A tryptophan, set beside a lysine in a helix, marked the binding site on the Imm45 family immunity protein of Noviherbaspirillum aridicola. This target was paired with a 73-residue minibinder, altered by one replacement at a time. All structures and binding outcomes came from computation, and none was measured.

Target sequence: MESKFVTTPHRVHCHSSSNYWQKLTDMEEDAIAQGTIFRFPAKWPYEEMVDLMLLNLPEEGTEHSLVVTSGLKAGRLLVRLPLEAELQGPIAVSRKWLIENWAKWIYPDCEAEEVMCTRHYPVPKRPVLTSAPPLP

Starting binder: GPAERRAERERQALELFQAMIALIDENSSPENLEIYNEAQFVRQFYIIGGDPDEISAERLLRVMQEAYAKLAQ

The two are predicted to dock like this:
């Protein structure tokens, strides 16, 4: 009788805004905003998958750029996208432009159908620290 | 130092890569597309998959310069 109430803390159901991965080619919205992650096969044995993040980094002739956010190459600027990639109105890149120009502008060994997208990385959890650092 | 030299070579390679896109938009013959596709693959693979060091960045820049020169004339 008295123990009908489920015990919380709610480690499982705090948020329903989990990361949602979908194919670039399957998304309904055309607007791709800053922070979006593109994950696709890099065809490199050491780093088989690569993540890029879309960033709003305006400069002459560009509004958005793609930066590597995974692996040993994280932080490298892959490409500055042309203004033709921009949507009118929102500060966003056109999904249709990305699909049509993926091979030409971004990575030639990847079909657009192989690209998975999510709006952001998941909210991080506290890392587990080891009792000793790894050797250099 | 070495990291600054690597970054500068990568910056120059990116500029050449993007300039080559404009050149193939003006002239996309099969020969020019082949030159572009090889250079694009080398650069994008370097950024995504390769190990960044000064020697690799120097070779990247040379590849991009040679491809650009072929496309420009």
């Amino acid at each position: 009788m008295e123990s009908k109430f489920v015990t919380t803390p709610h480690r499982v159901h705090c948020h329903s805004s989990s990361n949602y991965w979908q194919k670039l080619t399957d998304m309904e919205e055309d607007a791709i905003a800053q922070g979006t992650i593109f994950r696709f096969p890099a065809k490199w044995p050491y780093e088989e998958m690569v993540d890029l993040m879309l960033l709003n980094l305006p400069e002459e002739g560009t509004e958005h750029s793609l930066v590597v956010t995974s692996g040993l190459k994280a932080g490298r600027l892959l490409v500055r996208l042309p203004l033709e990639a921009e949507l009118q109105g929102p500060i966003a890149v056109s999904r249709k432009w990305l699909i049509e120009n993926w091979a030409k502008w971004i990575y030639p060994d990847c079909e657009a159908e192989e690209v998975m997208c999510t709006r952001h990385y998941p909210v991080p959890k506290r890392p587990v620290l080891t009792s000793a650092p790894p050797l250099p | 130092g070495p990291a600054e030299r690597r970054a500068e070579r990568e910056r120059q390679a990116l500029e050449l890569f993007q300039a080559m896109i404009a050149l193939i938009d003006e002239n996309s013959s099969p020969e020019n597309l082949e030159i572009y596709n090889e250079a694009q693959f080398v650069r994008q693979f370097y950024i995504i998959g390769g190990d960044p060091d000064e020697i690799s960045a120097e070779r990247l820049l040379r590849v991009m310069q040679e491809a650009y020169a072929k496309l420009a004339q």

The binder's first helix lay along the target's Arg76, Arg80 and Trp105, while its second faced Leu78 and the stretch from Ala103 to Pro108. Each design was compared with the baseline, the best binder up to that point.

The binder was first altered by p.Gln44Thr. This second-helix glutamine had rested against the target's Leu78, Tyr107 and Pro108 and hydrogen-bonded to the Ile106 backbone. The predicted grip was thereby loosened. Threonine reached only Tyr107, probably being too short for the rest, and despite new contacts elsewhere, the salt bridge from binder Asp25 to target Lys104 disappeared.

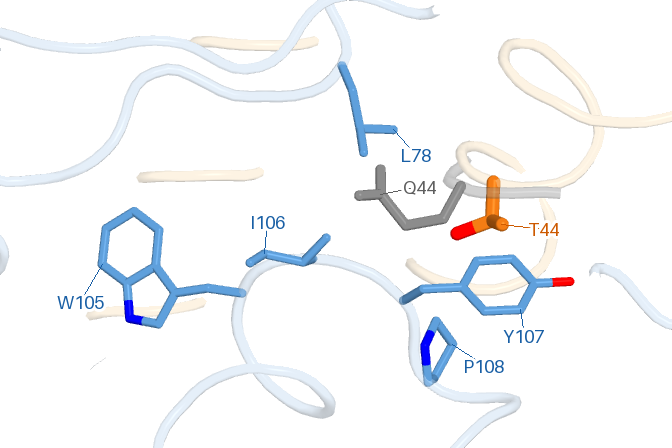
The p.Gln44Thr site near target Leu78 and Ile106 to Pro108, with the old side chain gray, the new one orange and target residues blue. Only one of the repeated predictions is pictured each time, with dashes for its possible hydrogen bonds; the text counts only contacts that most of the models share.

In p.Gln40Lys, the outgoing second-helix glutamine had hydrogen-bonded to the backbone of target Ala103 and Lys104 and touched Pro108. Predicted affinity turned out far lower, and no reliable binding arrangement emerged. Lysine may have copied the amide's bonds poorly while bringing like charge toward Lys104.

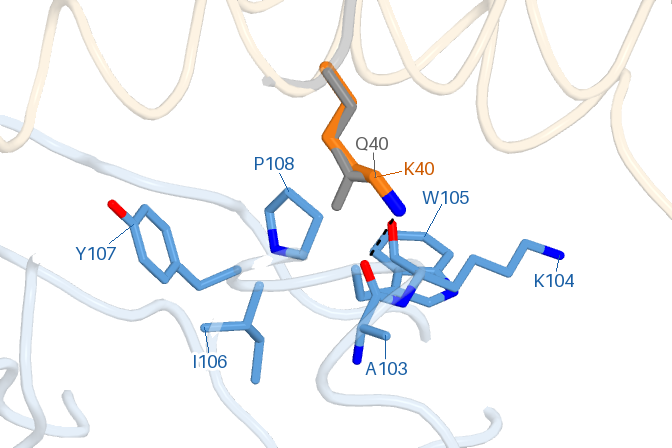
The p.Gln40Lys site with target Ala103 to Pro108.

The replacement p.Arg43Phe concerned an arginine that bonded from the second helix to the backbone of target Leu77 and Leu78. Its computed result was a loss of binding. Phenylalanine lay against Leu78 but could not donate hydrogen bonds, the likely cause. Binder Tyr46 gained contact with target Arg76, while binder Gln18 and Asp25 lost their polar links.

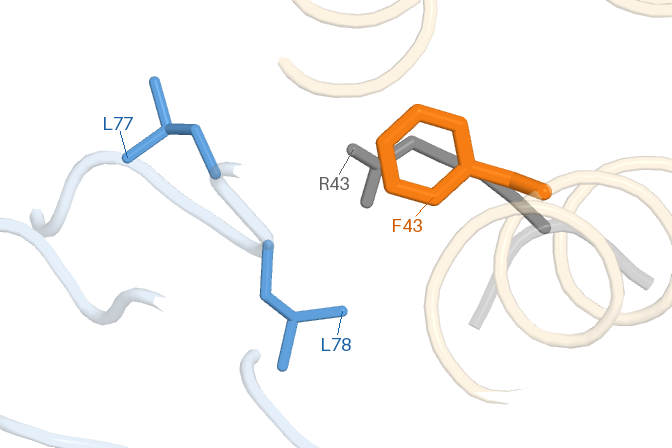
The p.Arg43Phe site with target Leu77 and Leu78.

With p.Ile21Arg, arginine succeeded a first-helix isoleucine that leaned on the target's Trp105. Affinity was expected to fall sharply, and the binder could not be placed with certainty. A long, charged chain presumably fitted badly into a compact hydrophobic contact beside the target's Lys104.

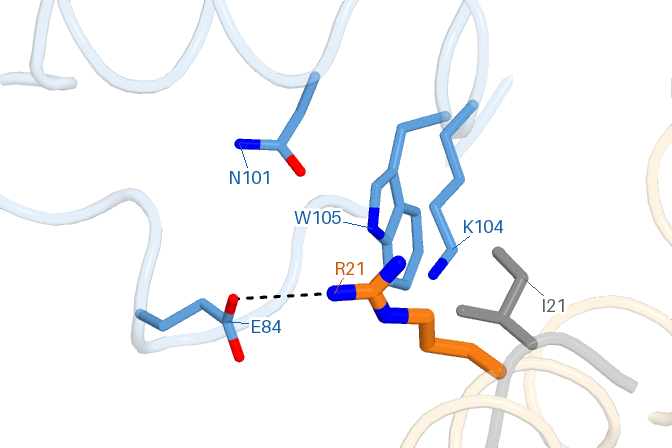
The p.Ile21Arg site with target Glu84, Asn101, Lys104 and Trp105.

Next, p.Gly49Ile was examined, in the loop after the second helix, where glycine only grazed the target's Trp44 and Lys73. Modelled binding was greatly diminished, with no dependable complex. Such faint contacts explained little, but the turn may have needed backbone angles that a branched residue resists.

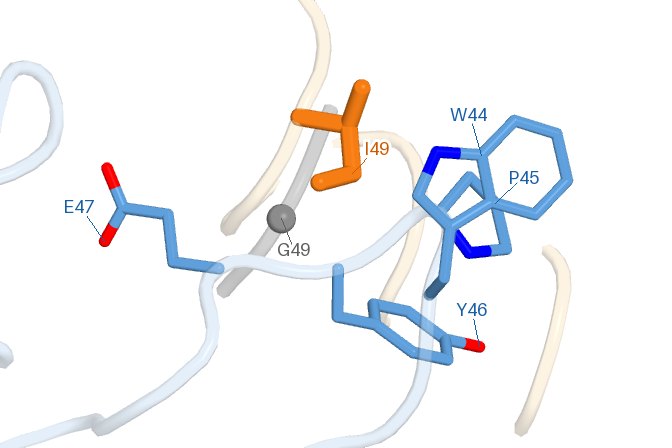
The p.Gly49Ile site with target Trp44 to Glu47.

The replacement p.Ile47Ser changed a second-helix residue nestled against target Arg76 and Leu78. The predicted advantage went to the baseline by a wide margin. The variant's position was unresolved, but small, polar serine probably left hydrophobic surface uncovered.

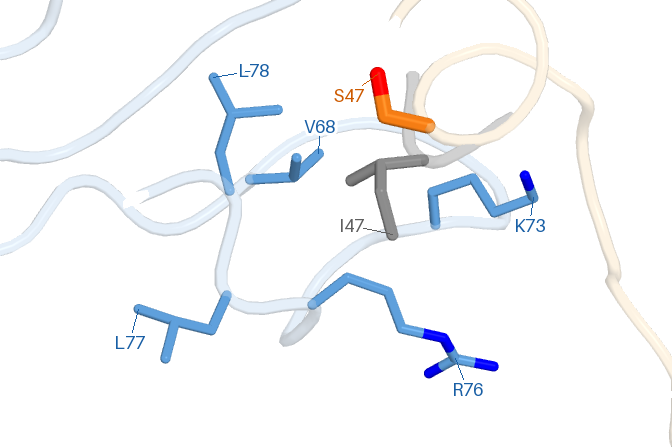
The p.Ile47Ser variant, overlaid on the baseline's pose, with target Arg76, Leu77 and Leu78.

The binder was then altered by p.Gln18Asp, where a first-helix glutamine had lain against target Arg80 and bonded to its backbone. Its modelled hold was much weakened, and no trustworthy arrangement was found. Although complementary to arginine in charge, aspartate is shorter and lacks a side-chain hydrogen-bond donor, which may have mattered more.

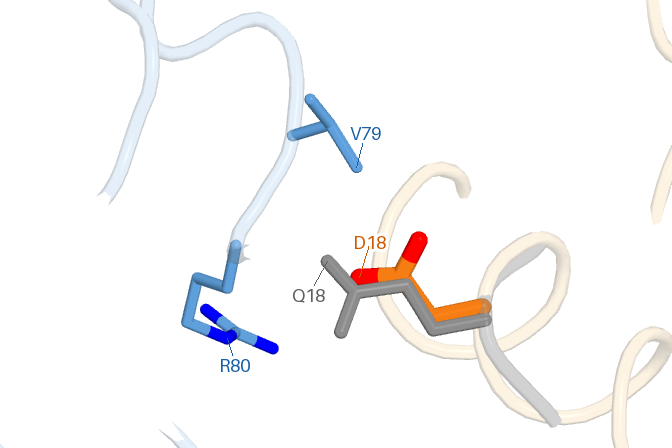
The p.Gln18Asp variant, overlaid on the baseline's pose, with target Val79 and Arg80.

In p.Pro52Lys, the original loop proline had sat against the target's Lys73 and Arg76. Computed affinity proved far lower, leaving the binder's placement uncertain. Lysine plausibly both relaxed the loop and repelled these positively charged neighbours.

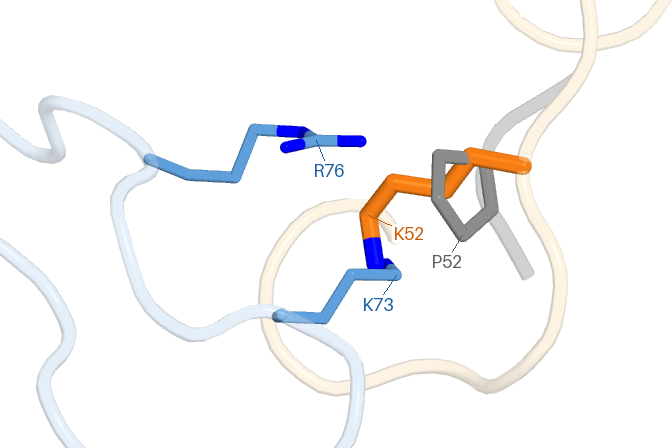
The p.Pro52Lys variant, overlaid on the baseline's pose, with target Lys73 and Arg76.

The replacement p.Ile21Tyr returned to the isoleucine on the target's Trp105. A large loss of binding was predicted, without a credible complex. Since both arginine and tyrosine were larger and more polar than isoleucine, the space seemed to suit a modest aliphatic group.

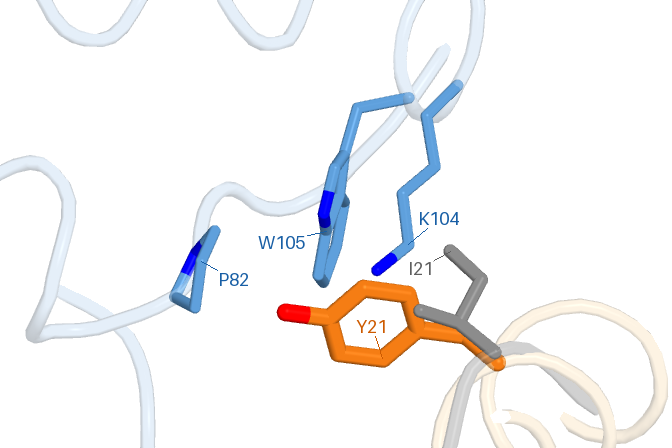
The p.Ile21Tyr variant, overlaid on the baseline's pose, with target Pro82, Lys104 and Trp105.

With p.Gln40Phe, an aromatic ring took the place of the amide bonded to the target's Ala103 and Lys104 backbone. Affinity was expected to drop steeply, and no settled binding mode appeared. Like lysine, phenylalanine probably failed to reproduce glutamine's hydrogen bonding, in this case having no polar group to offer.

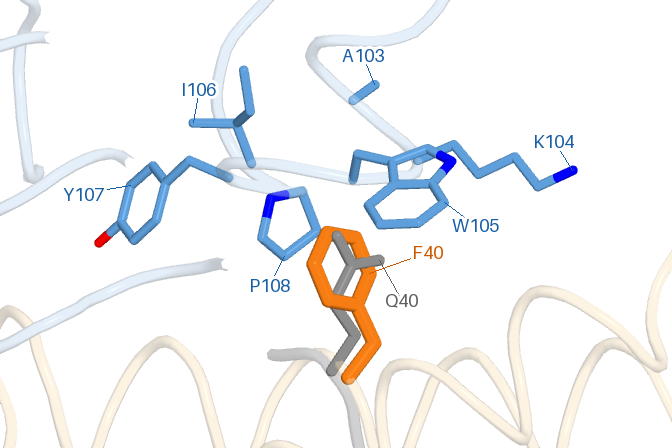
The p.Gln40Phe site with target Ala103 to Pro108.

Then p.Tyr46Arg was examined, at a second-helix tyrosine whose backbone bonded to target Lys73. Predicted binding was severely diminished, and the complex was ill defined. A backbone contact did not explain this, though tyrosine may have supported the binder's own fold.

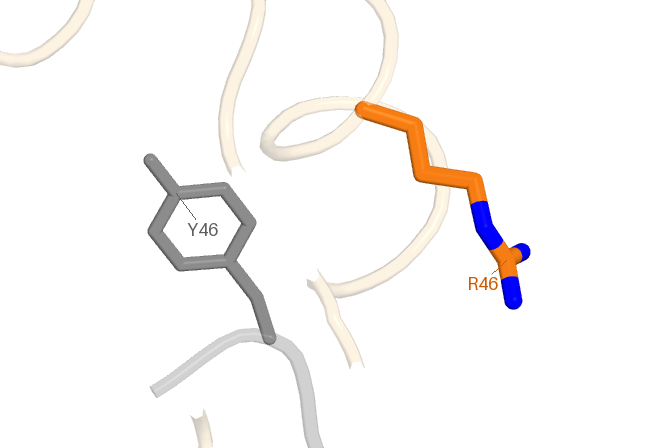
The p.Tyr46Arg variant, overlaid on the baseline's pose, with no target residue near enough to draw.

The replacement p.Phe41Arg involved a second-helix phenylalanine that merely brushed target Pro108. The predicted advantage went to the variant. Arginine formed a salt bridge with the target's Asp109, apparently turning a marginal position into a useful charge pair. This design became the baseline.

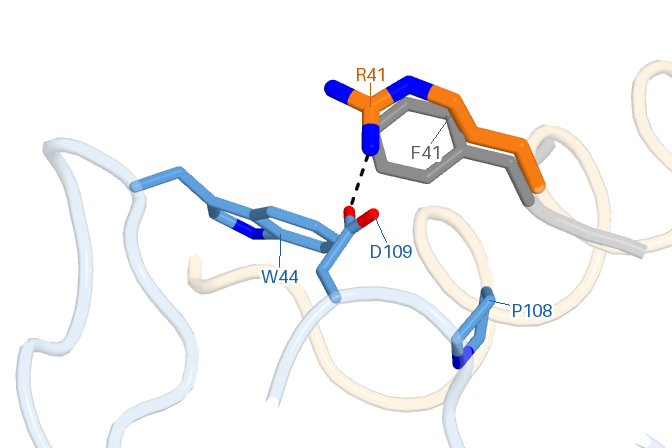
The p.Phe41Arg site with target Trp44, Pro108 and Asp109.

The binder, now carrying Arg41, was altered by p.Phe17Val, at a first-helix ring in light contact with target Val79, Lys104 and Trp105. Its computed grip was greatly loosened. Valine made no lasting target contact. Although binder Arg41 settled against target Asp109, binder Gln18 lost hold of Arg80 and Gln40 lost its bond to Ala103, suggesting that the ring had helped position other interface residues.

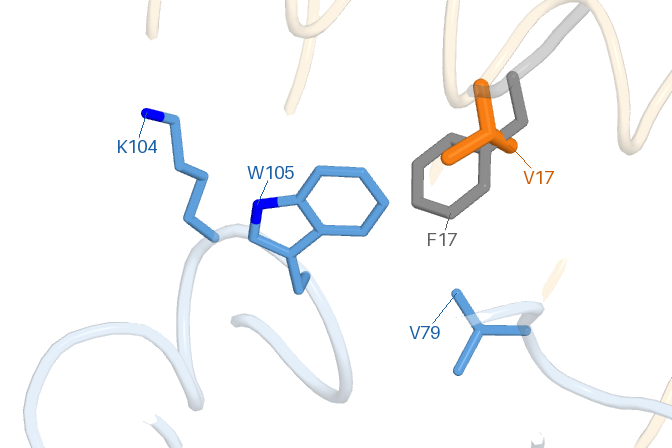
The p.Phe17Val site with target Val79, Lys104 and Trp105.

In p.Gln40Arg, the glutamine engaging target Ala103, Lys104 and Pro108 was exchanged again. Predicted affinity came out lower. Arginine preserved these interactions, and nearby binder residues added others, so the contacts did not account for the decline. The retained hydrogen bonds may have made it milder than with lysine or phenylalanine, with bulk or charge near Lys104 still exacting a cost.

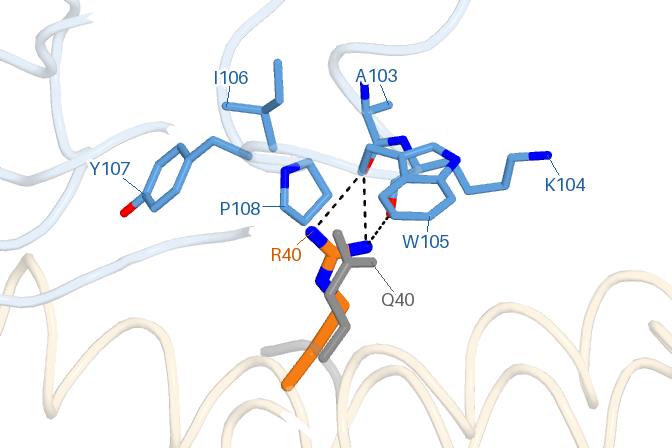
The p.Gln40Arg site with target Ala103 to Pro108.

The replacement p.Ala7Arg changed a first-helix alanine that had no persistent target contact. The modelled result was essentially no change in binding. Arginine likewise found no partner, presumably lying outside the interface, and a new bond from the backbone of binder Phe45 to target Lys73 brought no evident benefit. The baseline kept alanine.

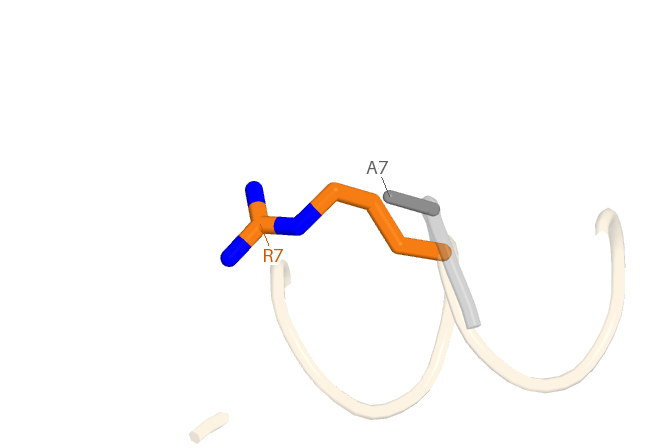
The p.Ala7Arg site, with no target residue near enough to draw.

With p.Phe17Trp, a larger ring replaced the phenylalanine that skimmed target Val79, Lys104 and Trp105. Affinity was expected to decrease greatly. Tryptophan did press against Val79 and Trp105, so more contact was no guarantee of a better fit. Together with valine, it suggested that phenylalanine's size and shape were needed to seat the helix.

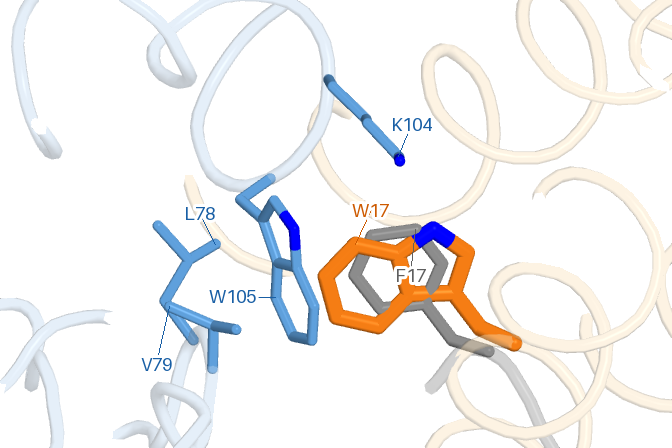
The p.Phe17Trp site with target Leu78, Val79, Lys104 and Trp105.

Next, p.Arg6Ala was examined, removing a first-helix positive charge that lay near the target's Arg76. Predicted binding was practically unaffected. Alanine made no stable contact, and any repulsion it relieved was probably weak. The replacement was not carried forward.

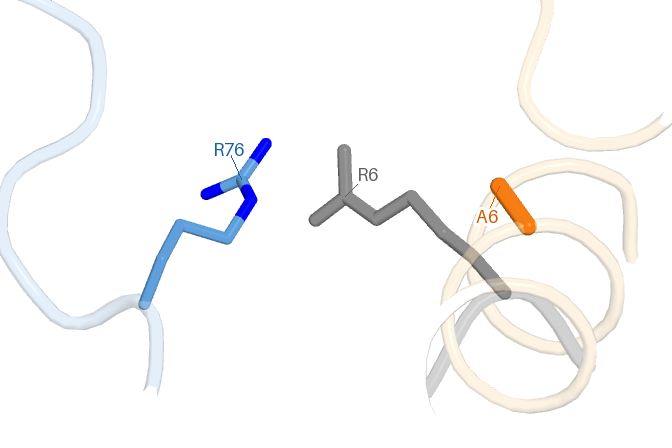
The p.Arg6Ala site with target Arg76.

The replacement p.Glu15Asp shortened a first-helix acid that had scarcely reached target Arg80. The computed advantage went to the variant, which became the baseline. Aspartate formed a salt bridge with Arg80, while binder Glu10 and Gln44 gained packing against target Arg76 and Pro108, respectively. With charge unchanged, the shorter chain probably held its carboxylate in a better position.

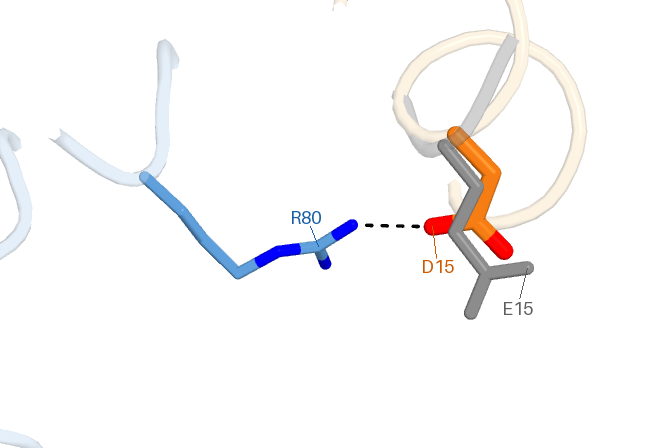
The p.Glu15Asp site with target Arg80.

The best design overall thus combined p.Phe41Arg and p.Glu15Asp. It was predicted to bind far better than the starting binder, through a confidently modelled interface.

Final binder: GPAERRAERERQALDLFQAMIALIDENSSPENLEIYNEAQRVRQFYIIGGDPDEISAERLLRVMQEAYAKLAQ

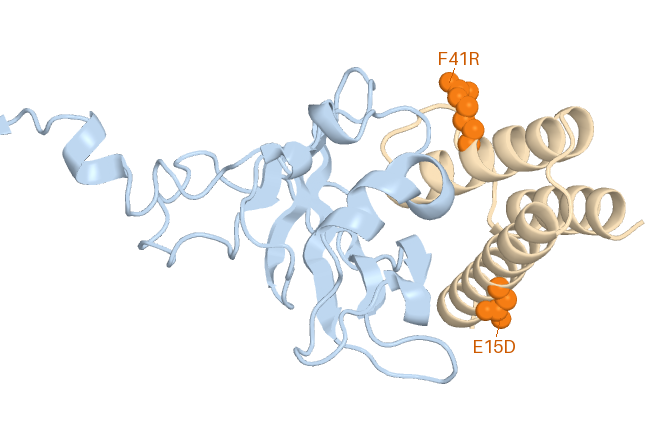
The whole final complex, with the target pale blue, the binder pale orange and side chains differing from the start shown as orange spheres.

The predictions favored a binder that combined snug hydrophobic packing with hydrogen bonds to the target's backbone. Binder Ile21 covered target Trp105 and Ile47 met Arg76 and Leu78, while Phe17 was preferred to both a smaller and a larger residue. Binder Ile48, though never varied, filled the patch formed by target Phe40, Val50, Leu78 and Tyr107. The backbone bonds called for long polar side chains: binder Gln18 for target Arg80, Gln40 for Ala103 and Lys104, Arg43 for Leu77 and Leu78, and Gln44 for Ile106.

Around this core, the models favored well-placed opposite charges, notably binder Arg41 for target Asp109 and Asp15 for Arg80. Untested salt bridges also joined binder Glu10, Arg11 and Asp25 to target Arg76, Glu59 and Lys104, respectively. The predictions argued against adding positive charge near the target's Lys73, Arg76 and Lys104, shortening or removing the backbone-binding side chains, enlarging the residues beside Trp105, or disturbing the binder's Tyr46, Gly49 and Pro52. Binder positions 6 and 7 tolerated the replacements tried but offered no predicted gain.